# Nanobody Side Chains against a DUF3224 Domain

The target was a DUF3224 domain-containing protein from Actinomycetota, belonging to a family named for its unknown function. The binder was a nanobody, a single antibody domain that reaches its target mainly through three loops, CDR1, CDR2 and CDR3. Both chains are numbered sequentially from their first residue.

Target sequence: MPSLAKSSFTIDNRDNTPVEWNGGPMTRARWTKTFTGELTGTSVVELILLGPDGDGPAIYLGVERFDCELAGRKGGFLLIHSASMLGEAHEASWTIVPGSGTGELAGLSGRGEITPEHDLILHYDLEE

Starting nanobody sequence: EVQLVESGGGLVQAGGSLRLSCVASGIDSGLYAAAWYRQPPGNERDWVATIKGSKLTYADSVKGRFTVSRDNAKNTLYLQMNSLEPEDTATYYCWDFFEQIWGQGTLVTVSS

The predicted pose of the binder on its target:
């Protein structure tokens, strides 16, 4: 069964830049975060925030790099953010990129979710 | 700090009206892709309505009775609720897509 880690976080800096794109309004963003709880550390996420354009979807894409301690293990990993919204339809996923773990987190895999209280919950495995 | 704060809930008789507000703070412009949800007592959170740019969509159960609007100058999303029914009793939440955050909720109770 995967392990579970719950962490609170703050977004310490938001650097948002509008980008010209013929497919509708687009923002390129870089946010920095600090985590406390069962994962402690920091992260930087590079984001593309797209839309809405007319009846088309709103889209949220990101790659987040962690520098952290998780379950007493120090290292880093990548988390991919993917979300879209079209009317009622809403998809969101937060995936730990297999093979991205560094240091004591080598072999980390799993997924994340964001709670209504704005906490990060990781469902993870450490395979070696 | 980015926050969404709902207000305007309360006790109302069936057939009455309420207007809910969701104020976004800590962002330059928000609630352009946003939604209202509600959670009846003892139940899961149900979708109510969405605003995406200028496009508005509604759950079948509220069409014709509820209206979403946005005041950009006040960074506020509204839910106008008319012809309220006891089945509309719930905690109402707003949600912002780009920040992936929820508000704290505001309770609406519709009595017989």
């Amino acid at each position: 069964m995967p392990s579970l880690a719950k962490s609170s976080f703050t977004i310490d800096n938001r650097d948002n830049t509008p980008v010209e794109w013929n497919g509708g309004p687009m923002t390129r963003a870089r946010w920095t975060k600090t985590f406390t709880g069962e994962l402690t550390g920091t992260s930087v996420v590079e984001l593309i925030l797209l839309g809405p354009d007319g009846d088309g979807p709103a889209i949220y894409l990101g790659v987040e790099r962690f520098d952290c301690e998780l379950a007493g293990r120090k290292g880093g990993f990548l988390l991919i953010h993917s979300a879209s919204m079209l009317g009622e339809a809403h998809e969101a996923s937060w995936t730990i990129v297999p093979g991205s773990g560094t240091g004591e987190l080598a072999g980390l895999s799993g997924r994340g979710e964001i709670t209504p209280e704005h906490d990060l919950i990781l469902h993870y495995d450490l395979e070696e | 700090e980015v926050q969404l704060v709902e207000s305007g809930g309360g006790l109302v008789q069936a057939g009455g009206s309420l207007r809910l507000s969701c104020v976004a703070s800590g962002i330059d412009s928000g609630l352009y892709a946003a939604a209202w949800y509600r959670q009846p007592p003892g139940n899961e959170r149900d979708w109510v309505a969405t605003i995406k740019g200028s496009k508005l969509t509604y759950a079948d159960s509220v069409k014709g009775r509820f209206t979403v609007s946005r005041d950009n100058a006040k960074n506020t999303l509204y839910l106008q609720m008319n012809s309220l029914e006891p089945e509309d009793t719930a905690t109402y939440y707003c949600w912002d897509f780009f920040e992936q955050i929820w508000g704290q909720g505001t309770l609406v109770t519709v009595s017989s």

The site on the target was mixed in character. Its strands offered nonpolar L49, L50, A58, I59 and M85, aromatic W31, Y60 and W94, and polar or charged R14, N16 and H90. Beside them lay a loop containing G51, P52, D55, G56 and P57.

The structures and binding effects described here were all computed, not measured. Each mutant was compared with the template, meaning the best design so far; the starting nanobody was the first template.

## 1. F97Y with F98Y

Both mutations fell in CDR3. In the template, F97 lay against A58, I59, Y60, A83, S84, M85 and H90, while its neighbor F98 covered L49, L50, G51, P52 and A58. Each change added a hydroxyl to an aromatic ring.

As a variant of the template, F97Y with F98Y was predicted to be a far weaker binder of the target, so the template stayed. The modelling gave no trustworthy placement for the mutant. An added polar group may have suited one of these nonpolar surroundings poorly, but the pair could not show which.

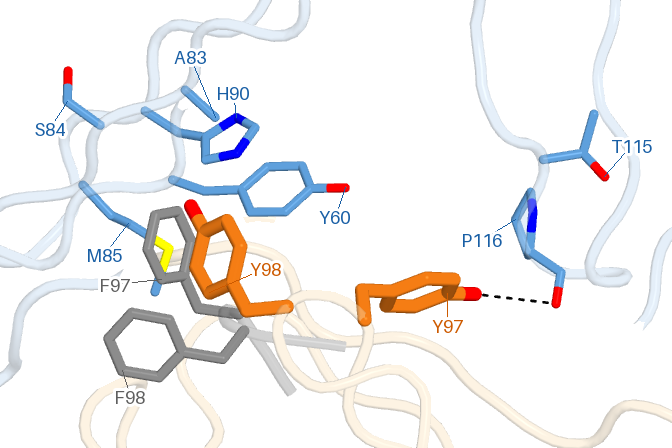
F97Y and F98Y near target residues Y60, A83, S84, M85 and H90, with the old side chains in gray, the new ones in orange and the target's residues in blue. These views use one predicted model apiece and draw its polar contacts as dashes; some don't hold up in repeat predictions, and the text doesn't count them.

## 2. Y32R with F97G

Y32, in CDR1, made only slight contact with the target's P52. F97 held the broad contact described above. The mutations put a positive charge at 32 and removed the side chain at 97.

Under Y32R with F97G, predicted binding to the target was much worse, and the template was kept. No dependable pose emerged. Glycine cannot replace the nonpolar surface of phenylalanine, which probably mattered, although the part played by Y32R remained unknown.

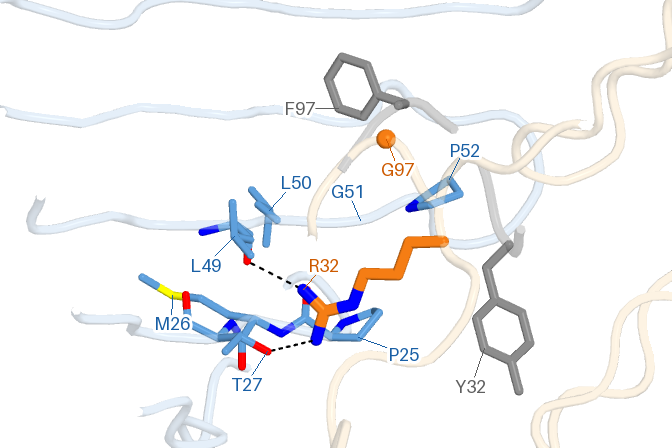
Y32R and F97G, with target residues P25, L49, L50, G51 and P52.

## 3. G26Y with F97T

G26, in CDR1, had no steady contact with the target. F97 again lay among A58, I59, Y60, A83, S84, M85 and H90. One mutation added a large ring at 26; the other put a small, partly polar side chain at 97.

G26Y with F97T pushed predicted binding sharply downward, leaving the template unchanged. The mutant's own contacts could not be modelled reliably. Threonine's smaller size and hydroxyl may have served this site poorly, but the new tyrosine could also have contributed.

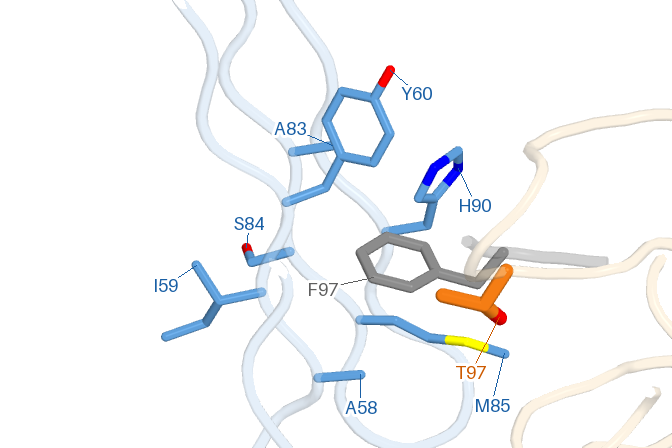
F97T laid onto the template's pose, with target residues A58, I59, Y60, A83, S84, M85 and H90.

## 4. F98I

This mutation stood alone. F98 packed on L49, L50, G51, P52 and A58, and isoleucine kept the position nonpolar while removing the aromatic ring.

The F98I variant looked like a much worse binder than the template by prediction, and it was not carried forward. Its pose was too uncertain to list new contacts. Since isoleucine is also greasy, the likely inference is that nonpolar character alone was not enough here and that the flat ring counted.

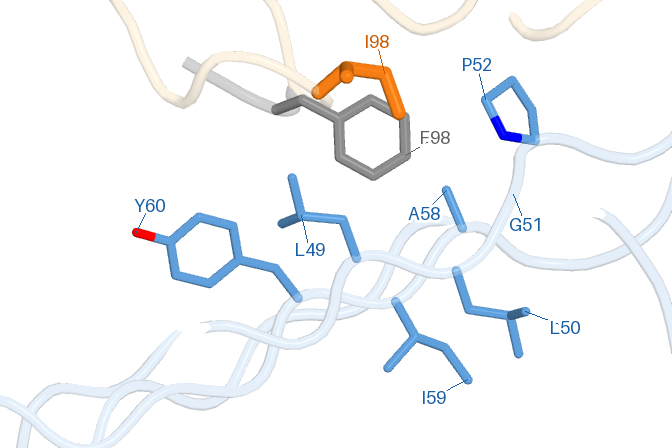
F98I, with target residues L49, L50, G51, P52, A58, I59 and Y60.

## 5. A34M with F98Y

A34, in CDR1, only grazed M85, whereas F98 packed on L49, L50, G51, P52 and A58. The mutations lengthened the side chain at 34 and added a hydroxyl to the ring at 98.

As a variant of the template, A34M with F98Y was predicted to be a stronger binder of the target, and it became the new template. M34 still only grazed M85. Y98 kept L49, L50 and A58 and gained a hydrogen bond to the backbone of L50, a plausible source of the gain, though the mutations were not separated. K52 meanwhile lost its hydrogen bond to the backbone of D55.

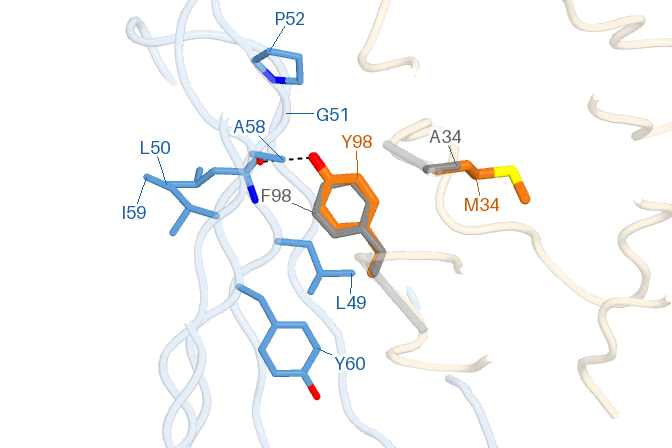
A34M and F98Y, with target residues L49, L50, G51, P52, A58 and Y60.

## 6. D28T

D28, in CDR1, lay at the edge of the interface, where it lightly touched N16. Threonine removed its negative charge but kept a polar group.

Under D28T, predicted binding to the target was worse, so D28 was retained. Yet T28 formed a hydrogen bond to N16 in the model, and Y98 gained contact with G51. The contacts therefore did not explain the loss.

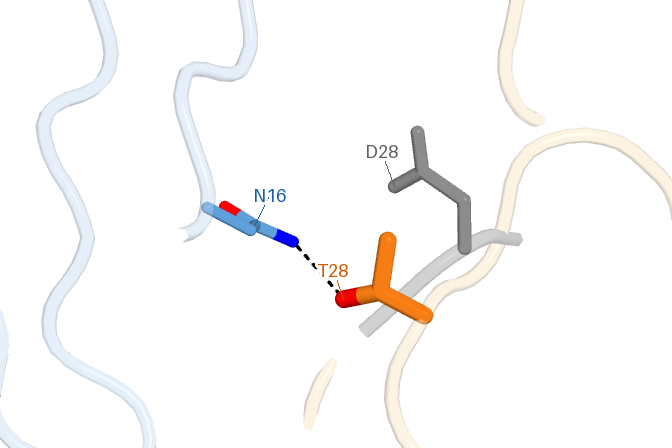
D28T beside target residue N16.

## 7. D28Q with Y98D

D28 still touched N16 lightly. Y98 packed on L49, L50 and A58 and hydrogen-bonded to the backbone of L50. The first mutation made residue 28 neutral; the second exchanged an aromatic ring for a small, charged side chain.

D28Q with Y98D pushed predicted binding steeply downward, and the template stood. The mutant had no reliable pose. An acid among leucines would be expected to fit badly, but D28Q was changed too, so the blame could not be assigned.

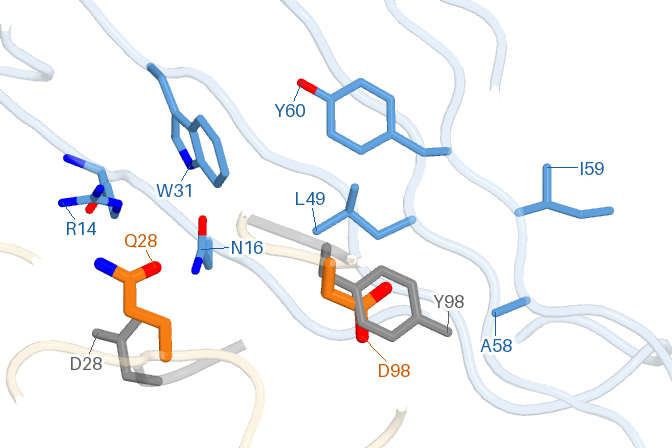
D28Q and Y98D laid onto the template's pose, with target residues R14, N16, W31, L49, A58, I59 and Y60.

## 8. K52F

K52, in CDR2, packed on P52, P57 and A58 and hydrogen-bonded to the backbone of G56. Phenylalanine offered a nonpolar ring in place of a long, positively charged chain.

The K52F variant looked like a far worse binder than the template in the predictions, so K52 remained. No credible set of new contacts was obtained. Phenylalanine's side chain cannot form the hydrogen bond that lysine made, which may account for part of the loss.

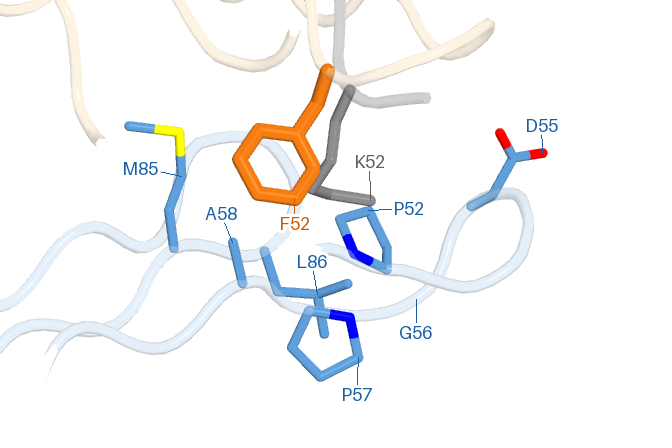
K52F, with target residues P52, D55, G56, P57, A58, M85 and L86.

## 9. F97N

Here F97 was changed by itself. It packed on A58, I59, Y60, A83, S84 and M85, and asparagine replaced its ring with a smaller, polar amide.

As a variant of the template, F97N was predicted to be a much weaker binder of the target, and it was set aside. The mutant's placement was unresolved. The likely reason is that a polar amide gave up nonpolar contact in mostly nonpolar surroundings.

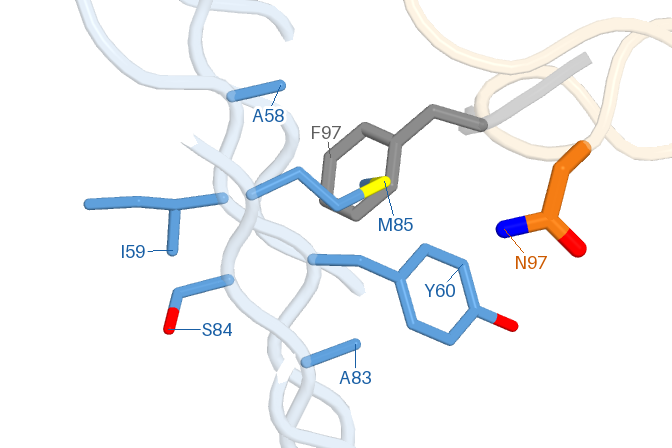
F97N, with target residues A58, I59, Y60, A83, S84 and M85.

## 10. G53F with Y98I

G53, in CDR2, brushed P52. Y98 packed on L49, L50 and A58 and hydrogen-bonded to the backbone of L50. The mutations introduced a ring at 53 and removed one at 98.

Under G53F with Y98I, predicted binding to the target was far worse, and the template did not change. The pose was again uncertain. Isoleucine lacks both the ring and the hydroxyl of tyrosine, a probable handicap, but the bulk added at 53 may also have contributed.

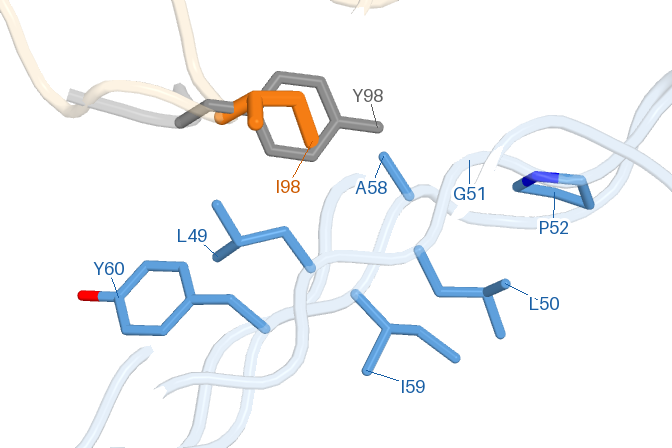
Y98I, with target residues L49, L50, G51, P52, A58, I59 and Y60.

## 11. E99L with Q100Y

These CDR3 neighbors had different roles. E99 formed a salt bridge with R14 and packed on W31, while Q100 packed on W94. The mutations replaced an acid with a nonpolar chain and an amide with an aromatic ring.

E99L with Q100Y pushed predicted binding nowhere in particular, and the template was kept. L99 only grazed R14, W31 and H118, whereas Y100 packed on A92, W94 and I114. The lost salt bridge may have been offset by the wider aromatic contact, though the separate effects were not tested.

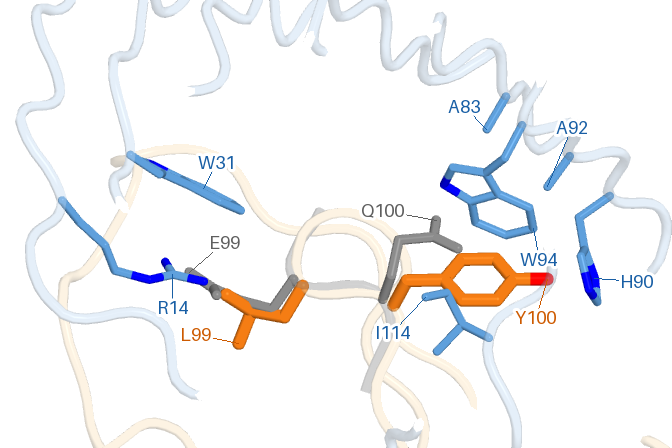
E99L and Q100Y, with target residues R14, W31, H90, A92, W94 and I114.

## 12. G53S with F97V

G53 still only brushed P52, and F97 packed on A58, I59, Y60, A83, S84 and M85. Serine added a small polar group at 53; valine kept 97 nonpolar but made it smaller and removed its ring.

The G53S and F97V variant looked like a far worse binder than the template, as modelled, and was not adopted. Its new contacts could not be established. Valine probably filled less of the space around 97, although G53S was not ruled out as a contributor.

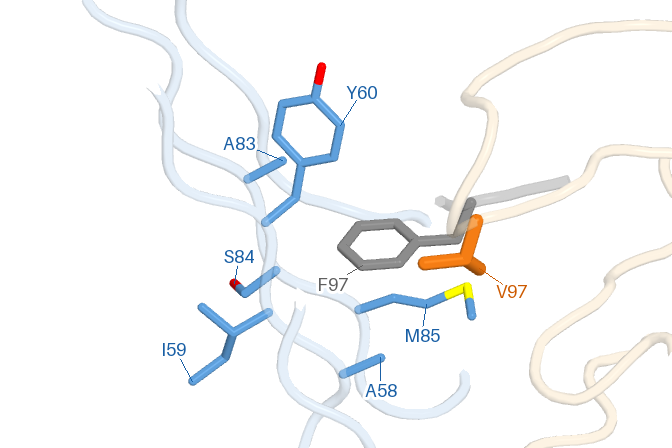
F97V laid onto the template's pose, with target residues A58, I59, Y60, A83, S84 and M85.

## 13. Y32F with T57D

Y32, in CDR1, had no steady contact with the target in this template. T57, in CDR2, packed on G87. The mutations removed a hydroxyl at 32 and introduced a negative charge at 57.

As a variant of the template, Y32F with T57D was predicted to be a stronger binder of the target and became the new template. F32 still made no steady contact, and D57 packed on G87 as T57 had. The listed contacts did not explain the improvement.

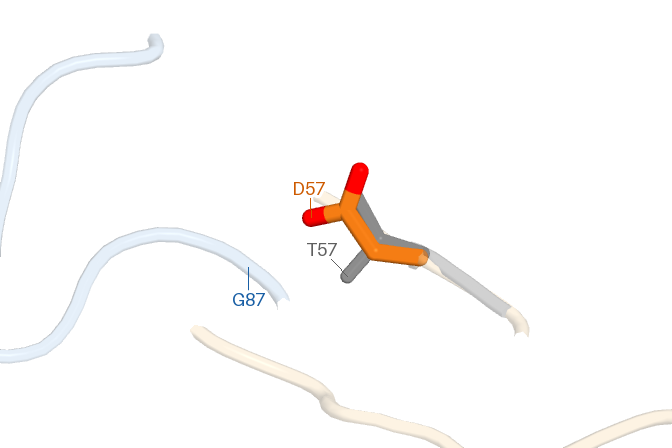
T57D beside target residue G87.

## 14. L31V with K52R

L31, in CDR1, packed on P25 and L49. K52 packed on P52, P57, A58 and L86 and hydrogen-bonded to the backbone of G56. Valine shortened one nonpolar side chain, while arginine preserved the positive charge at 52.

Under L31V with K52R, predicted binding to the target was better, and the mutant became the template. V31 kept its contacts and added G51. R52 hydrogen-bonded to the backbones of both D55 and G56, consistent with arginine's larger capacity for such bonds. The two effects remained unseparated.

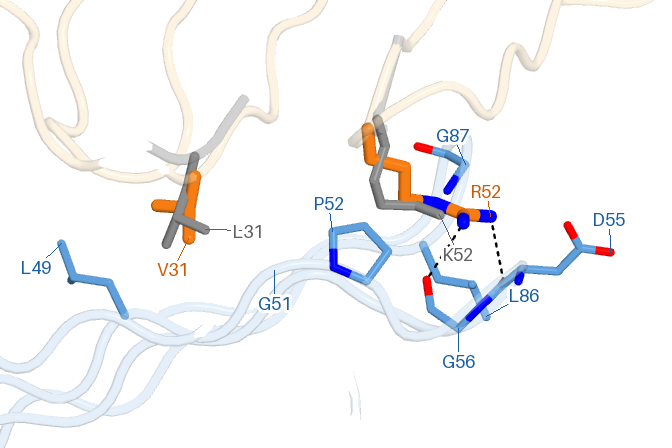
L31V and K52R, with target residues L49, G51, P52, D55, G56, L86 and G87.

## 15. F97L with Y98P

F97 packed on A58, I59, Y60, A83, S84 and M85. Y98 now packed on L49, L50 and Y60 and hydrogen-bonded to the backbones of L50 and G51. Both aromatic rings were removed together.

F97L with Y98P pushed predicted binding far downward, so the template was retained. L97 touched the same residues as F97, but P98 kept only L49, and E99 lost its backbone hydrogen bond to H118. Proline's lack of a hydroxyl and ring may have contributed, although the pair left the main cause open.

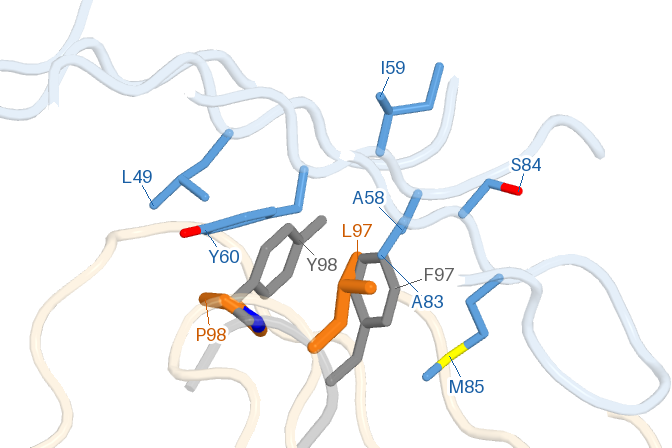
F97L and Y98P, with target residues L49, A58, I59, Y60, A83, S84 and M85.

## 16. Q100E

Q100 packed on Y60 and W94. This single mutation replaced its neutral amide with a negatively charged acid of similar size.

The Q100E variant looked like a better binder than the template by prediction, and it became the new template. E100 kept both contacts and gained hydrogen bonds to Y60 and H90. Those polar partners offer a reasonable explanation for the gain.

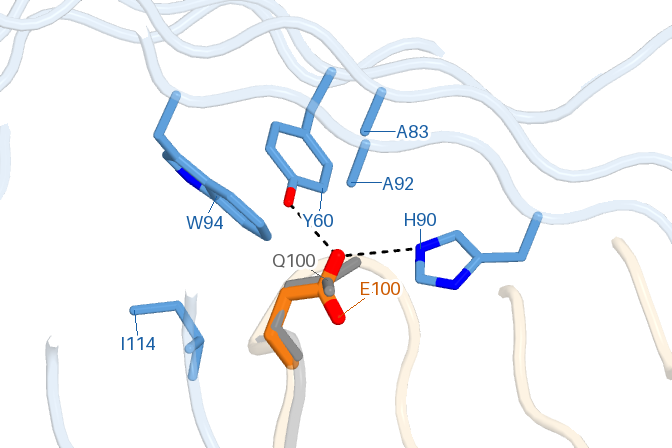
Q100E, with target residues Y60, H90, A92, W94 and I114.

## 17. T50Y with Y98F

T50, in CDR2, packed on M85 and G87 and hydrogen-bonded to the backbone of G87. Y98 packed on L49, L50 and Y60 and hydrogen-bonded to the backbones of L50 and G51. One mutation added a ring at 50; the other removed the hydroxyl at 98.

As a variant of the template, T50Y with Y98F was predicted to be a weaker binder of the target, so the template stayed. Y50 kept its earlier contacts and added L86, while F98 packed on A58 as well but lost both backbone hydrogen bonds. That loss may have outweighed the added packing, though T50Y could also have done harm.

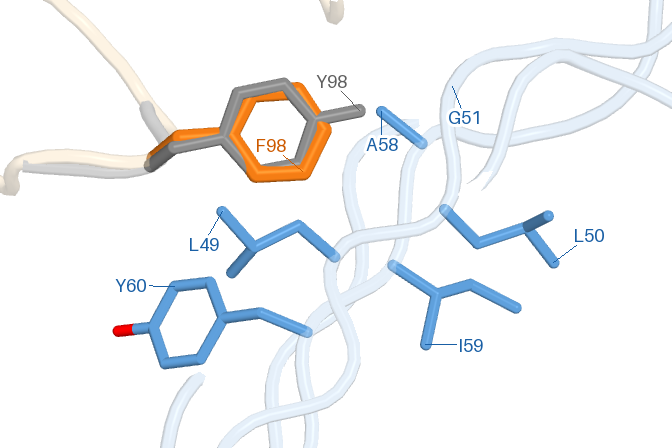
Y98F, with target residues L49, L50, G51, A58, I59 and Y60.

## The best design and what the target favors

The overall best was the Q100E mutant, which also carried L31V, Y32F, A34M, K52R, T57D and F98Y. It was predicted to bind far better than the starting nanobody.

Best design sequence: EVQLVESGGGLVQAGGSLRLSCVASGIDSGVFAMAWYRQPPGNERDWVATIRGSKLDYADSVKGRFTVSRDNAKNTLYLQMNSLEPEDTATYYCWDFYEEIWGQGTLVTVSS

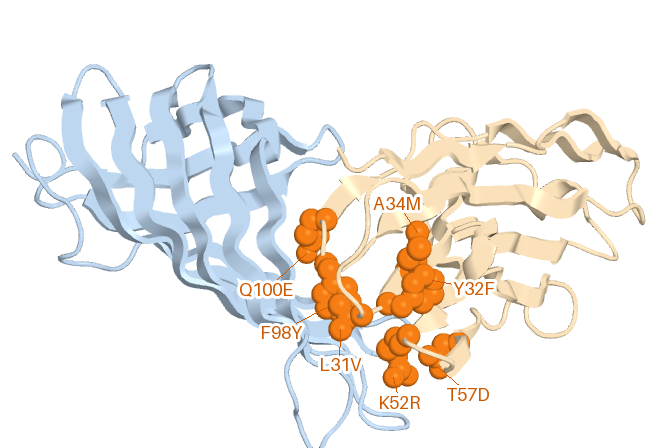
The whole complex, with the target in pale blue, the binder in pale orange and the side chains that differ from the start shown as orange spheres.

The predictions favored a nanobody that set two adjacent CDR3 aromatics against the target's strands. Position 97 called for phenylalanine: every mutant that changed it fared far worse, and F97N did so alone. Leucine recovered the same listed contacts but came with Y98P, so its own effect was unclear.

Position 98 favored an aromatic ring, with tyrosine the best supported choice because it could also hydrogen-bond to the backbones of L50 and G51. Isoleucine alone was poor, and aspartate and proline failed in company with other mutations. Tyrosine's advantage over phenylalanine was never isolated.

At position 52, a long, positively charged side chain suited the loop around D55 and G56. Phenylalanine was clearly unfavorable, while arginine's edge over lysine was confounded with L31V. At position 100, glutamate was favored over glutamine, near Y60 and H90. E99 offered a salt bridge to R14, but its loss alongside Q100Y made no clear difference, so its importance was unsettled.

At the edge, aspartate was preferable to threonine at 28, for reasons the contacts did not reveal. The benefits of M34, F32, D57 and V31 came only in pairs and should be held loosely. For a new binder, the predictions favor keeping F97 and an aromatic 98, retaining positive charge at 52 and placing an acid at 100, while avoiding small or polar replacements at 97 and nonaromatic ones at 98.